Fitting an antibody to the strand edge of a glutaredoxin

How does an antibody grip a surface where exposed backbone, nonpolar side chains and charges of both signs lie side by side? Polar groups that give up water need new partners, while nonpolar ones need a close fit. That is the problem posed by this site on an Actinomycetes glutaredoxin.

Target sequence: MGEIVLYGADWCGDCRRAKAWLREHEVPFTEVDVEHDDAARDRAVEIAGGRRNIPVIVLPDGQVLVEPTNVQLAAAVNG

Starting antibody Fv: VH: QVHLVQSGAEVKEPGSSVTVSCKASGGSFRTQATSWVRQAPGQGLEWMGGILLVLGTVTSAQRFQGRVTFTADESTTTVYMDLSSLRSDDTAVYYCARAVMLNPGSNIMRLPFALGSWGQGTLVTVSS VL: EIVMTQSPATLSLSSGERATLSCRASRSVKKYVAWYQQKPGQAPRLLIYDGRPFDTGFSARFAGSGSGTEFTLTISSLQSEDSAIYYCQQSLSFSSLTFGQGTKVEIK

Backbone model:
Amino acid sequence: MGEIVLYGADWCGDCRRAKAWLREHEVPFTEVDVEHDDAARDRAVEIAGGRRNIPVIVLPDGQVLVEPTNVQLAAAVNG
Amino acid sequence: QVHLVQSGAEVKEPGSSVTVSCKASGGSFRTQATSWVRQAPGQGLEWMGGILLVLGTVTSAQRFQGRVTFTADESTTTVYMDLSSLRSDDTAVYYCARAVMLNPGSNIMRLPFALGSWGQGTLVTVSS
Amino acid sequence: EIVMTQSPATLSLSSGERATLSCRASRSVKKYVAWYQQKPGQAPRLLIYDGRPFDTGFSARFAGSGSGTEFTLTISSLQSEDSAIYYCQQSLSFSSLTFGQGTKVEIK
């Protein structure tokens, strides 16, 4: 069983909002910092199909969410 | 666009182990899952498991758990399958295969797991 | 464990005819079914996945349909090069990717 991976940055409000939702609902995840790691940033863009938006959230079932709302995140996690 | 080259044929004794390598070029090594599929002579396809680096996932089909290990070397874009405790019914062609590339469409997507690119196959023969 | 069952085992048809191959999943796999063609001595080749063609140049005569538990592969106007074994595969989750047992297509 894998874990959710979140590509994000400290300055990103949407990243903070998504992380807060995950923590509040006790959903474990691994955070990957794209601000200080060019390789990680390039991977996040690649996963997002060329989009530079963050957060990019990858679920263990293979779902990929780019800048999801909390409703979209909840649907993916609980679905 | 993705090209997979596997290591050469092997002849093995029962009880031994085999390692098959699969070197990839093109595509995305981290986001496209690599699966291993075997085919015994005259038989159908059997999924063995694989690796998906973006999720840190290594999975194996239940019938091979405890006997198969999948590893990856990002610096050489190579995936390895190690199968231990070989027996005669492990005689098969072993394929590595790379999942199709994610097709971006919306902000909510799903990584595909269908196998878009295949290696040439590696015959492993287990004899006494 | 999701079992994929293909029928018929063998389909013998004349050149130019339309072939229909069936694949049934033991439980819903949503739309996540792939179809492969395999000729003797070759690796399988992906034709259709998740309800769409993999490569429109190679898949022009092949169409996949279905969702849930029942899926079909249709080959319009059979050609001699379509003689092969066709496999379906469910790809719902990377935890297990099971294949059907195959359908052999023969040209009379």

H: and L: mark the antibody's heavy and light chains, and residues without a prefix belong to the target. Numbering is sequential along each chain. At the start, CDR-H3 forms backbone hydrogen bonds with the target's Gly62, Val64 and Val66, while CDR-H1 and CDR-H2 meet the helix bearing Arg43, Glu46 and Ile47. All structures and outcomes here are computational predictions about the interface, not measurements.

Step 1. What does H:G27K do in CDR-H1? Prediction: the antibody binds about as well as before, so the starting design remains the running best. Neither glycine nor lysine holds a steady contact with the target, leaving the added charge without a partner there.

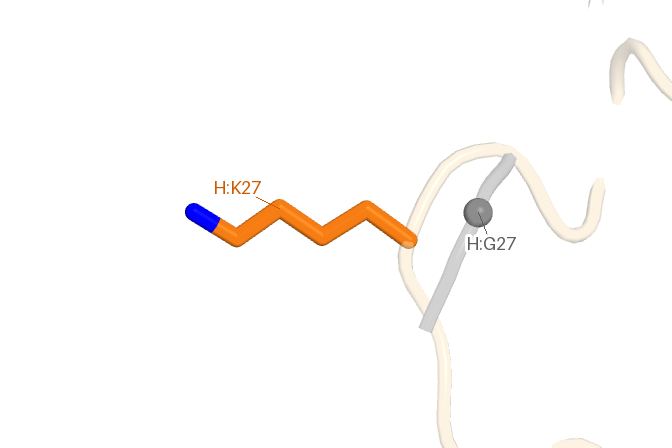
H:G27K, with the old binder laid onto the new pose, the old residue gray and the new orange; target residues, blue in these close-ups, are too distant to appear. Dashes in these pictures mark polar contacts in a single prediction; some don't hold up in repeat predictions, and the text doesn't count them.

Step 2. How does H:N103D fare in CDR-H3? Prediction: it stabilizes the complex and enters the running best. The substitution turns an amide into a negatively charged carboxylate, but neither residue steadily touches the target, so the contacts do not explain the gain.

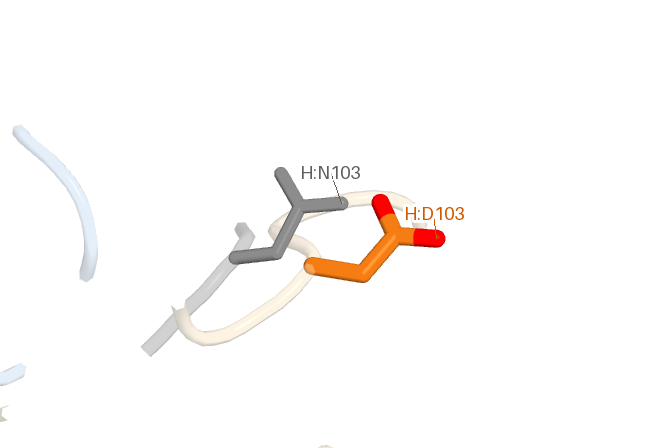
H:N103D, with no target residue near enough to draw.

Step 3. What follows from H:L111I, an exchange of isomers in CDR-H3? Prediction: the design binds better, and the substitution is carried forward. Isoleucine keeps the backbone hydrogen bond with Gly62 and the packing against Val64, though packing on Gly62 lapses. Elsewhere, H:Arg110 gains a hydrogen bond to the Asp61 backbone, and H:Val54 and H:Leu55 gain helix contacts as H:Ser28 and H:Arg30 lose theirs. Branching near the backbone favors extended conformations, which may suit a loop paired with a strand.

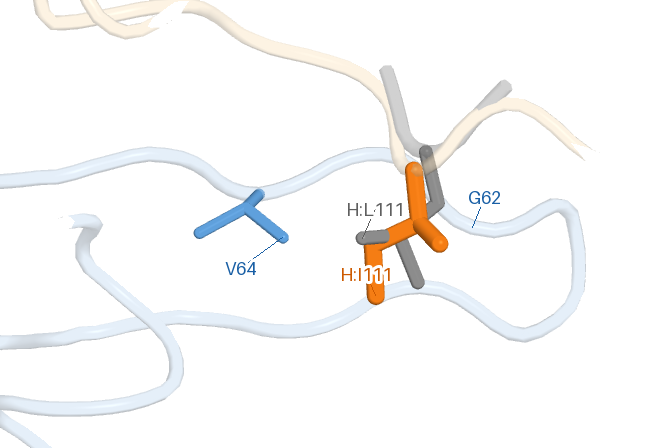
H:L111I beside target Gly62 and Val64.

Step 4. And H:P104N, in the same loop? Prediction: binding is essentially unchanged, and proline stays. Asparagine retains the backbone hydrogen bond to Arg51, rests against Gly49, and adds hydrogen bonds to Arg51 and the Gly49 backbone. Those bonds may only repay the cost of dehydrating an amide and losing proline's rigidity.

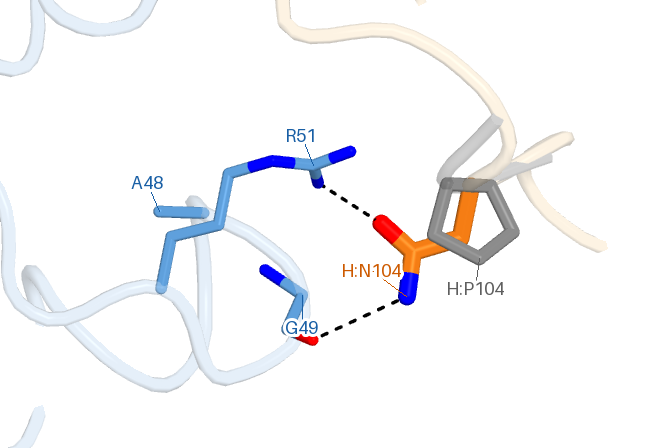
H:P104N with target Ala48, Gly49 and Arg51.

Step 5. What happens with L:K30N in CDR-L1? Prediction: it destabilizes the complex and is set aside. Lysine forms a salt bridge with Asp61 in a target loop, whereas the shorter, neutral asparagine makes no lasting contact. Losing that charge pair is a likely cause, although several heavy-chain contacts also rearrange.

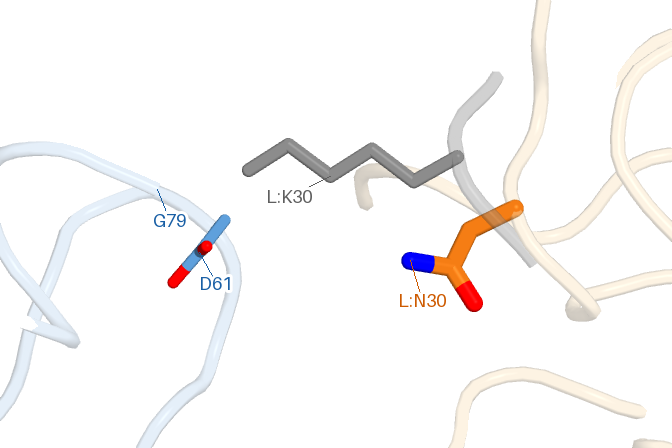
L:K30N with target Asp61 and Gly79.

Step 6. Back in CDR-H3, what comes of H:I108H? Prediction: this variant binds worse, so isoleucine remains. Isoleucine lies against Leu65 and Gln72. Histidine keeps the Leu65 contact and hydrogen-bonds to Gln63, but leaves Gln72, and neighboring H:Asn107 loses its side-chain bond to the Val66 backbone. The new polar contacts, here and elsewhere, apparently cannot make up for the disturbed fit.

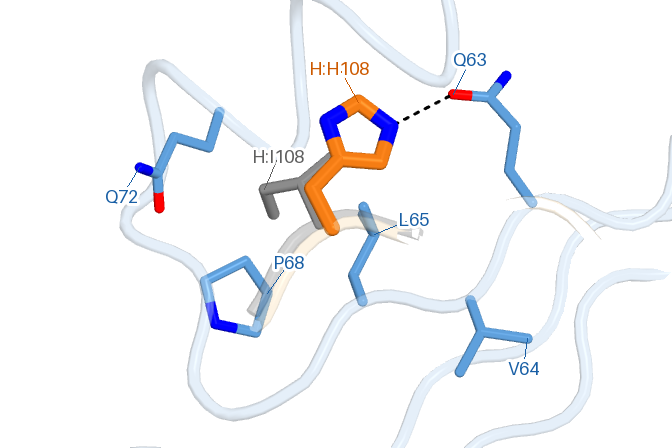
H:I108H among target residues including Gln63, Leu65 and Gln72.

Step 7. How does the complex respond to H:N107Y next door? Prediction: it is destabilized, and the running best stands. Asparagine hydrogen-bonds to the Val66 backbone through both its main chain and its side chain. Tyrosine preserves the main-chain bond and leans on Arg51 and Val66, but its extra packing seems a poor exchange for the amide's bond.

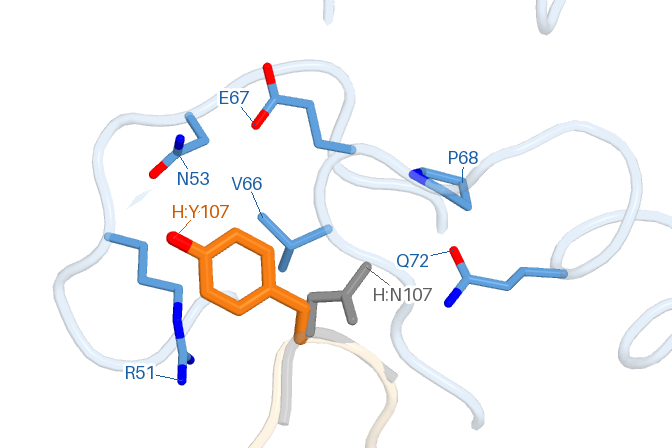
H:N107Y among target residues including Arg51 and Val66.

Step 8. What about H:N107G at that same position? Prediction: the antibody binds far worse, and asparagine is retained. Glycine only grazes Arg51 and Val66. The hydrogen bonds to Val66 disappear, as does the bond from H:Pro104 to Arg51. Removing the side chain while freeing the backbone probably loosens this end of the strand pairing.

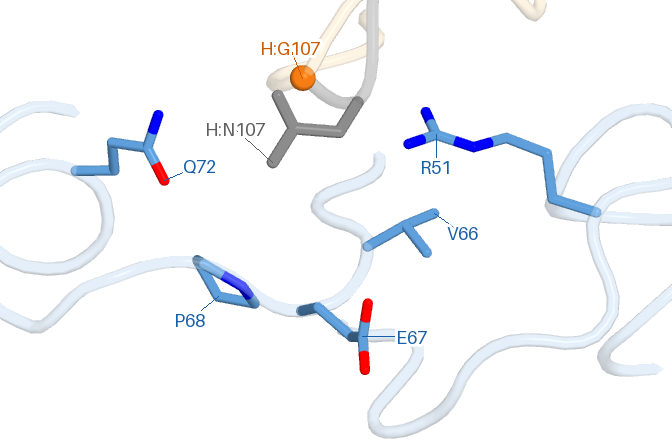
H:N107G with nearby target residues, including Arg51 and Val66.

Step 9. What do H:G56E + L:S93I do together, in CDR-H2 and CDR-L3? Prediction: the pair stabilizes the complex, and both join the running best. Where glycine has no steady contact, glutamate packs against Arg43 and forms a salt bridge with it. Serine only brushes Pro60, and the larger isoleucine brushes Met1 and Asp61 as well. Because the substitutions arrive together, neither can claim the credit alone.

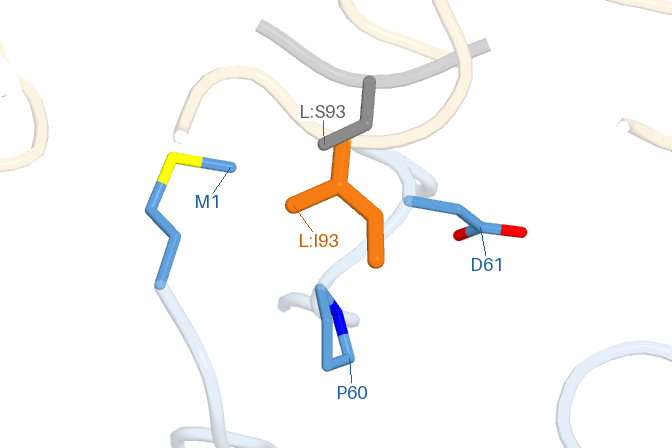
L:S93I with target Met1, Pro60 and Asp61.

Step 10. Where does H:M109L in CDR-H3 lead? Prediction: the design binds worse, so methionine stays. Both residues sit against Ala48 and Val64 and pair with the Val64 backbone, so the contacts leave the loss unexplained. Perhaps unbranched, flexible methionine fits between helix and strand more comfortably.

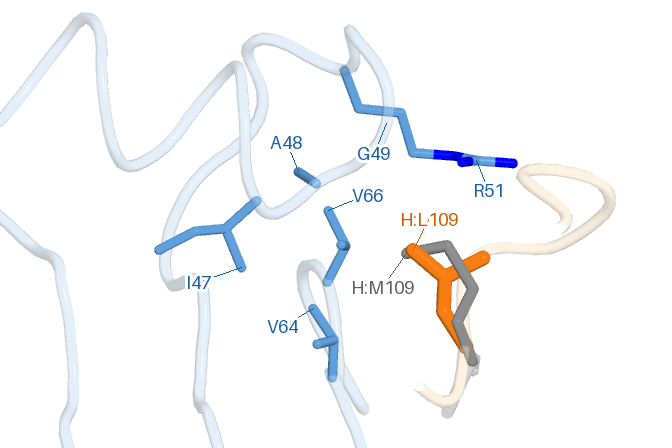
H:M109L among target residues including Ala48 and Val64.

Step 11. What is the effect of H:L55K in CDR-H2? Prediction: it strongly destabilizes the complex and is dropped. Leucine touches both Ile47 in the helix and Val58 in a strand, while lysine keeps only Val58. Placing a charge against this nonpolar patch probably adds a dehydration penalty to the lost packing.

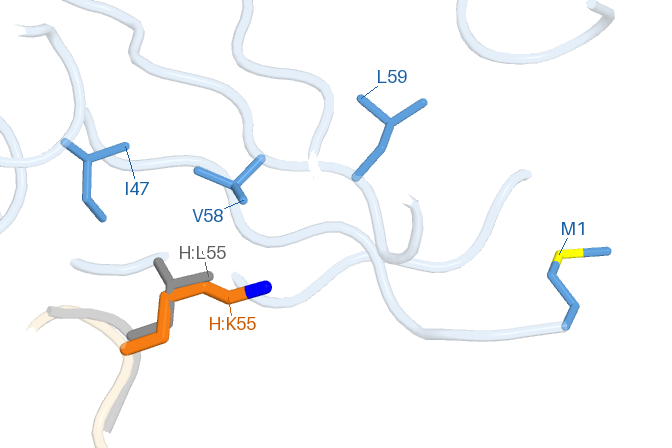
H:L55K with target Met1, Ile47, Val58 and Leu59.

Step 12. How does H:A99G fare at the base of CDR-H3? Prediction: stability is about the same, and alanine is kept. Neither residue engages the target steadily. H:Phe113 gains contact with Asp61 while H:Ile111 loses packing against Gly62, shifts that may offset each other.

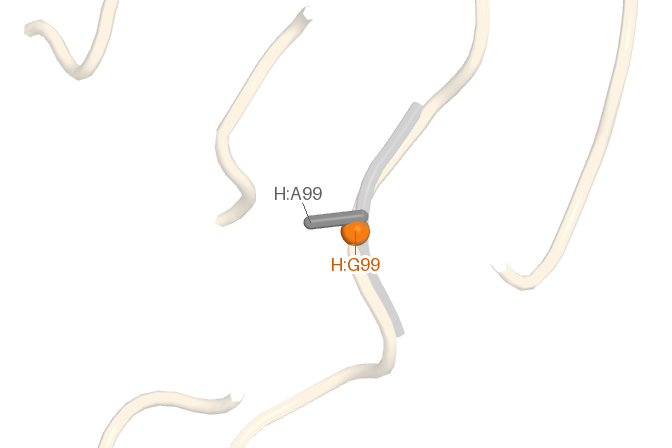
H:A99G, with no target residue within drawing range.

Step 13. What does H:T57V do in CDR-H2? Prediction: the antibody binds much as before, and the running best is unchanged. Replacing a hydroxyl with a methyl turns a glancing touch on Met1 into packing, but this contact with the target's terminus appears to be worth little.

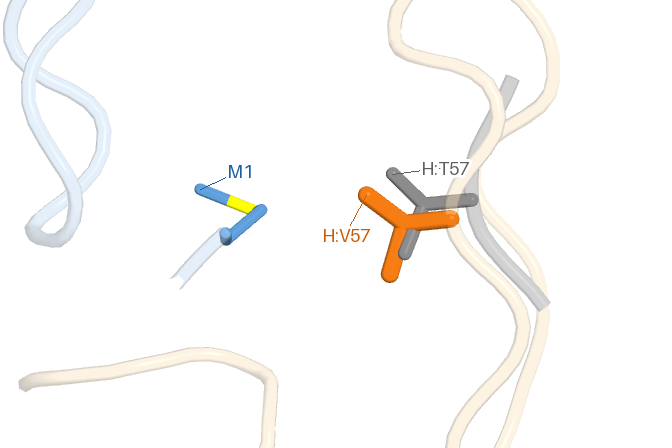
H:T57V beside target Met1.

Step 14. And the combination H:T57L + H:M109L? Prediction: it binds far worse, and neither substitution is kept. H:Leu57 loses threonine's faint touch on Met1. H:Leu109 holds the backbone bond with Val64 but no longer packs against Ala48 or Val64, and H:Pro104 and H:Ile111 also lose contacts. The loss exceeds that of step 10, suggesting that H:Leu57 adds harm, at least in this combination.

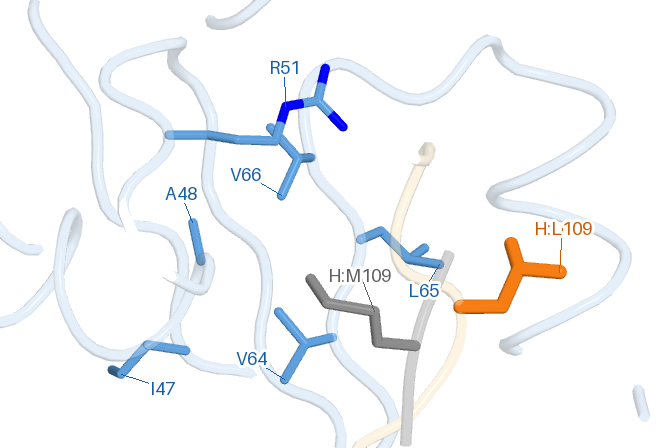
H:M109L in the double variant, with target residues including Ala48 and Val64.

Step 15. What comes of H:I111L + H:P112L in CDR-H3? Prediction: the complex is greatly destabilized, so both are discarded. H:Leu111 makes the same contacts with Gly62 and Val64 as isoleucine, neither residue at H:112 has a steady target contact, and L:Lys30 even gains a bond to the Gly79 backbone. The contacts do not account for the result; altered loop preferences might.

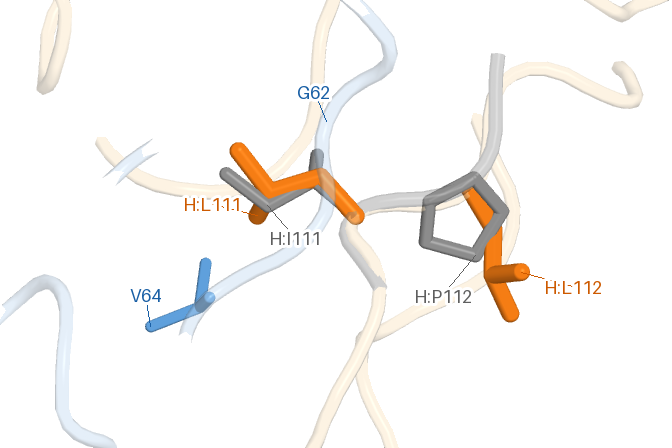
H:I111L + H:P112L with target Gly62 and Val64.

Step 16. What happens when H:E56R reverses a charge in CDR-H2? Prediction: binding stays about level, and glutamate remains. Arginine still packs against Arg43, though like charges now replace the salt bridge. The gain in step 9 therefore seems not to require that bridge, and could come from packing here, from L:S93I, or from both.

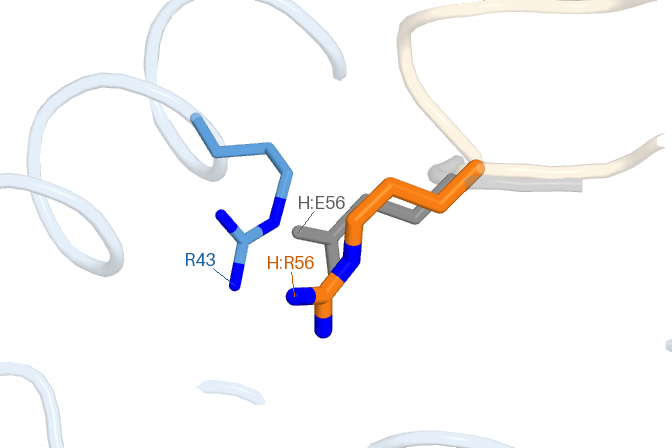
H:E56R beside target Arg43.

Step 17. How does H:P112L fare alone? Prediction: the variant binds worse, and proline stays. Neither residue holds a target contact, so proline may serve by restraining the loop. The loss is smaller than in step 15, consistent with the preference for H:Ile111 seen in step 3.

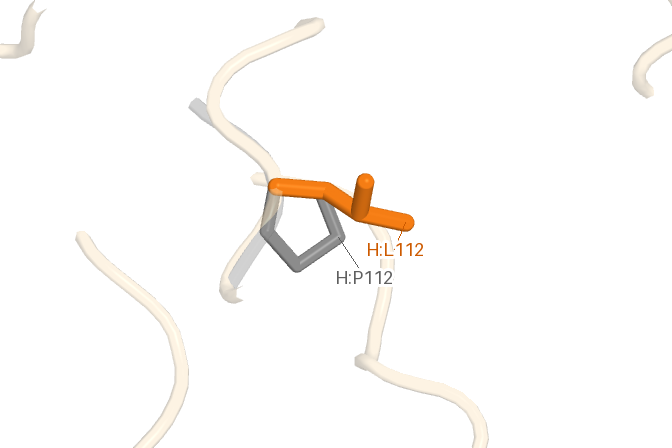
H:P112L, with no target residue close enough to show.

Step 18. What does H:V100A do, early in CDR-H3? Prediction: it leaves stability about where it is and is not adopted. Neither valine nor alanine steadily meets the target, and the extra bulk seems dispensable.

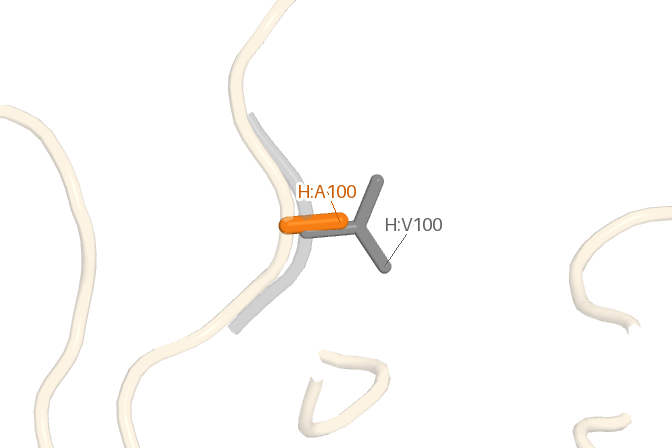
H:V100A, with no target residue near enough to appear.

The best design overall carries H:G56E + H:N103D + H:L111I + L:S93I. It is predicted to bind far better than the start, with a confidently modelled interface.

Final sequence: VH: QVHLVQSGAEVKEPGSSVTVSCKASGGSFRTQATSWVRQAPGQGLEWMGGILLVLETVTSAQRFQGRVTFTADESTTTVYMDLSSLRSDDTAVYYCARAVMLDPGSNIMRIPFALGSWGQGTLVTVSS VL: EIVMTQSPATLSLSSGERATLSCRASRSVKKYVAWYQQKPGQAPRLLIYDGRPFDTGFSARFAGSGSGTEFTLTISSLQSEDSAIYYCQQSLIFSSLTFGQGTKVEIK

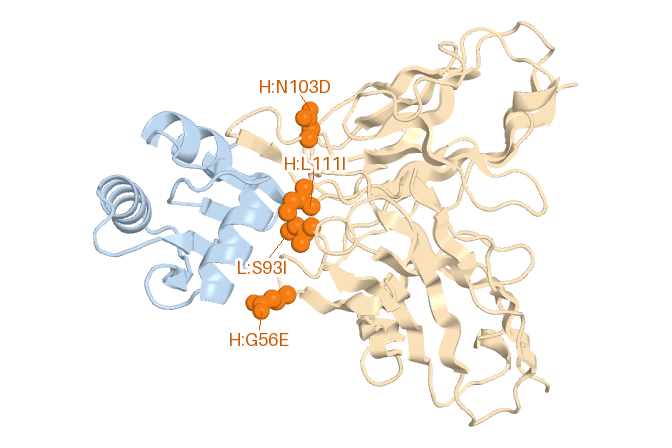
The final complex, with the target pale blue, the binder pale orange and side chains that differ from the start as orange spheres.

So what does this target want? The predictions favor a CDR-H3 that pairs with the strand from Gly62 to Val66, using an amide at H:Asn107, nonpolar packing at H:Ile108, a flexible chain at H:Met109 and branching near the backbone at H:Ile111. Around it, they favor nonpolar H:Leu55 against Ile47 and Val58, and positive L:Lys30 beside Asp61. H:Asp103 and H:Pro112 are preferred despite lacking steady target contacts. H:Glu56 and L:Ile93 help as a pair, though either charge is tolerated at H:56.

The predictions argue against putting charge on the nonpolar patch, placing glycine in the paired segment, or treating leucine as interchangeable with methionine or isoleucine. Added hydrogen bonds alone do not ensure better predicted binding.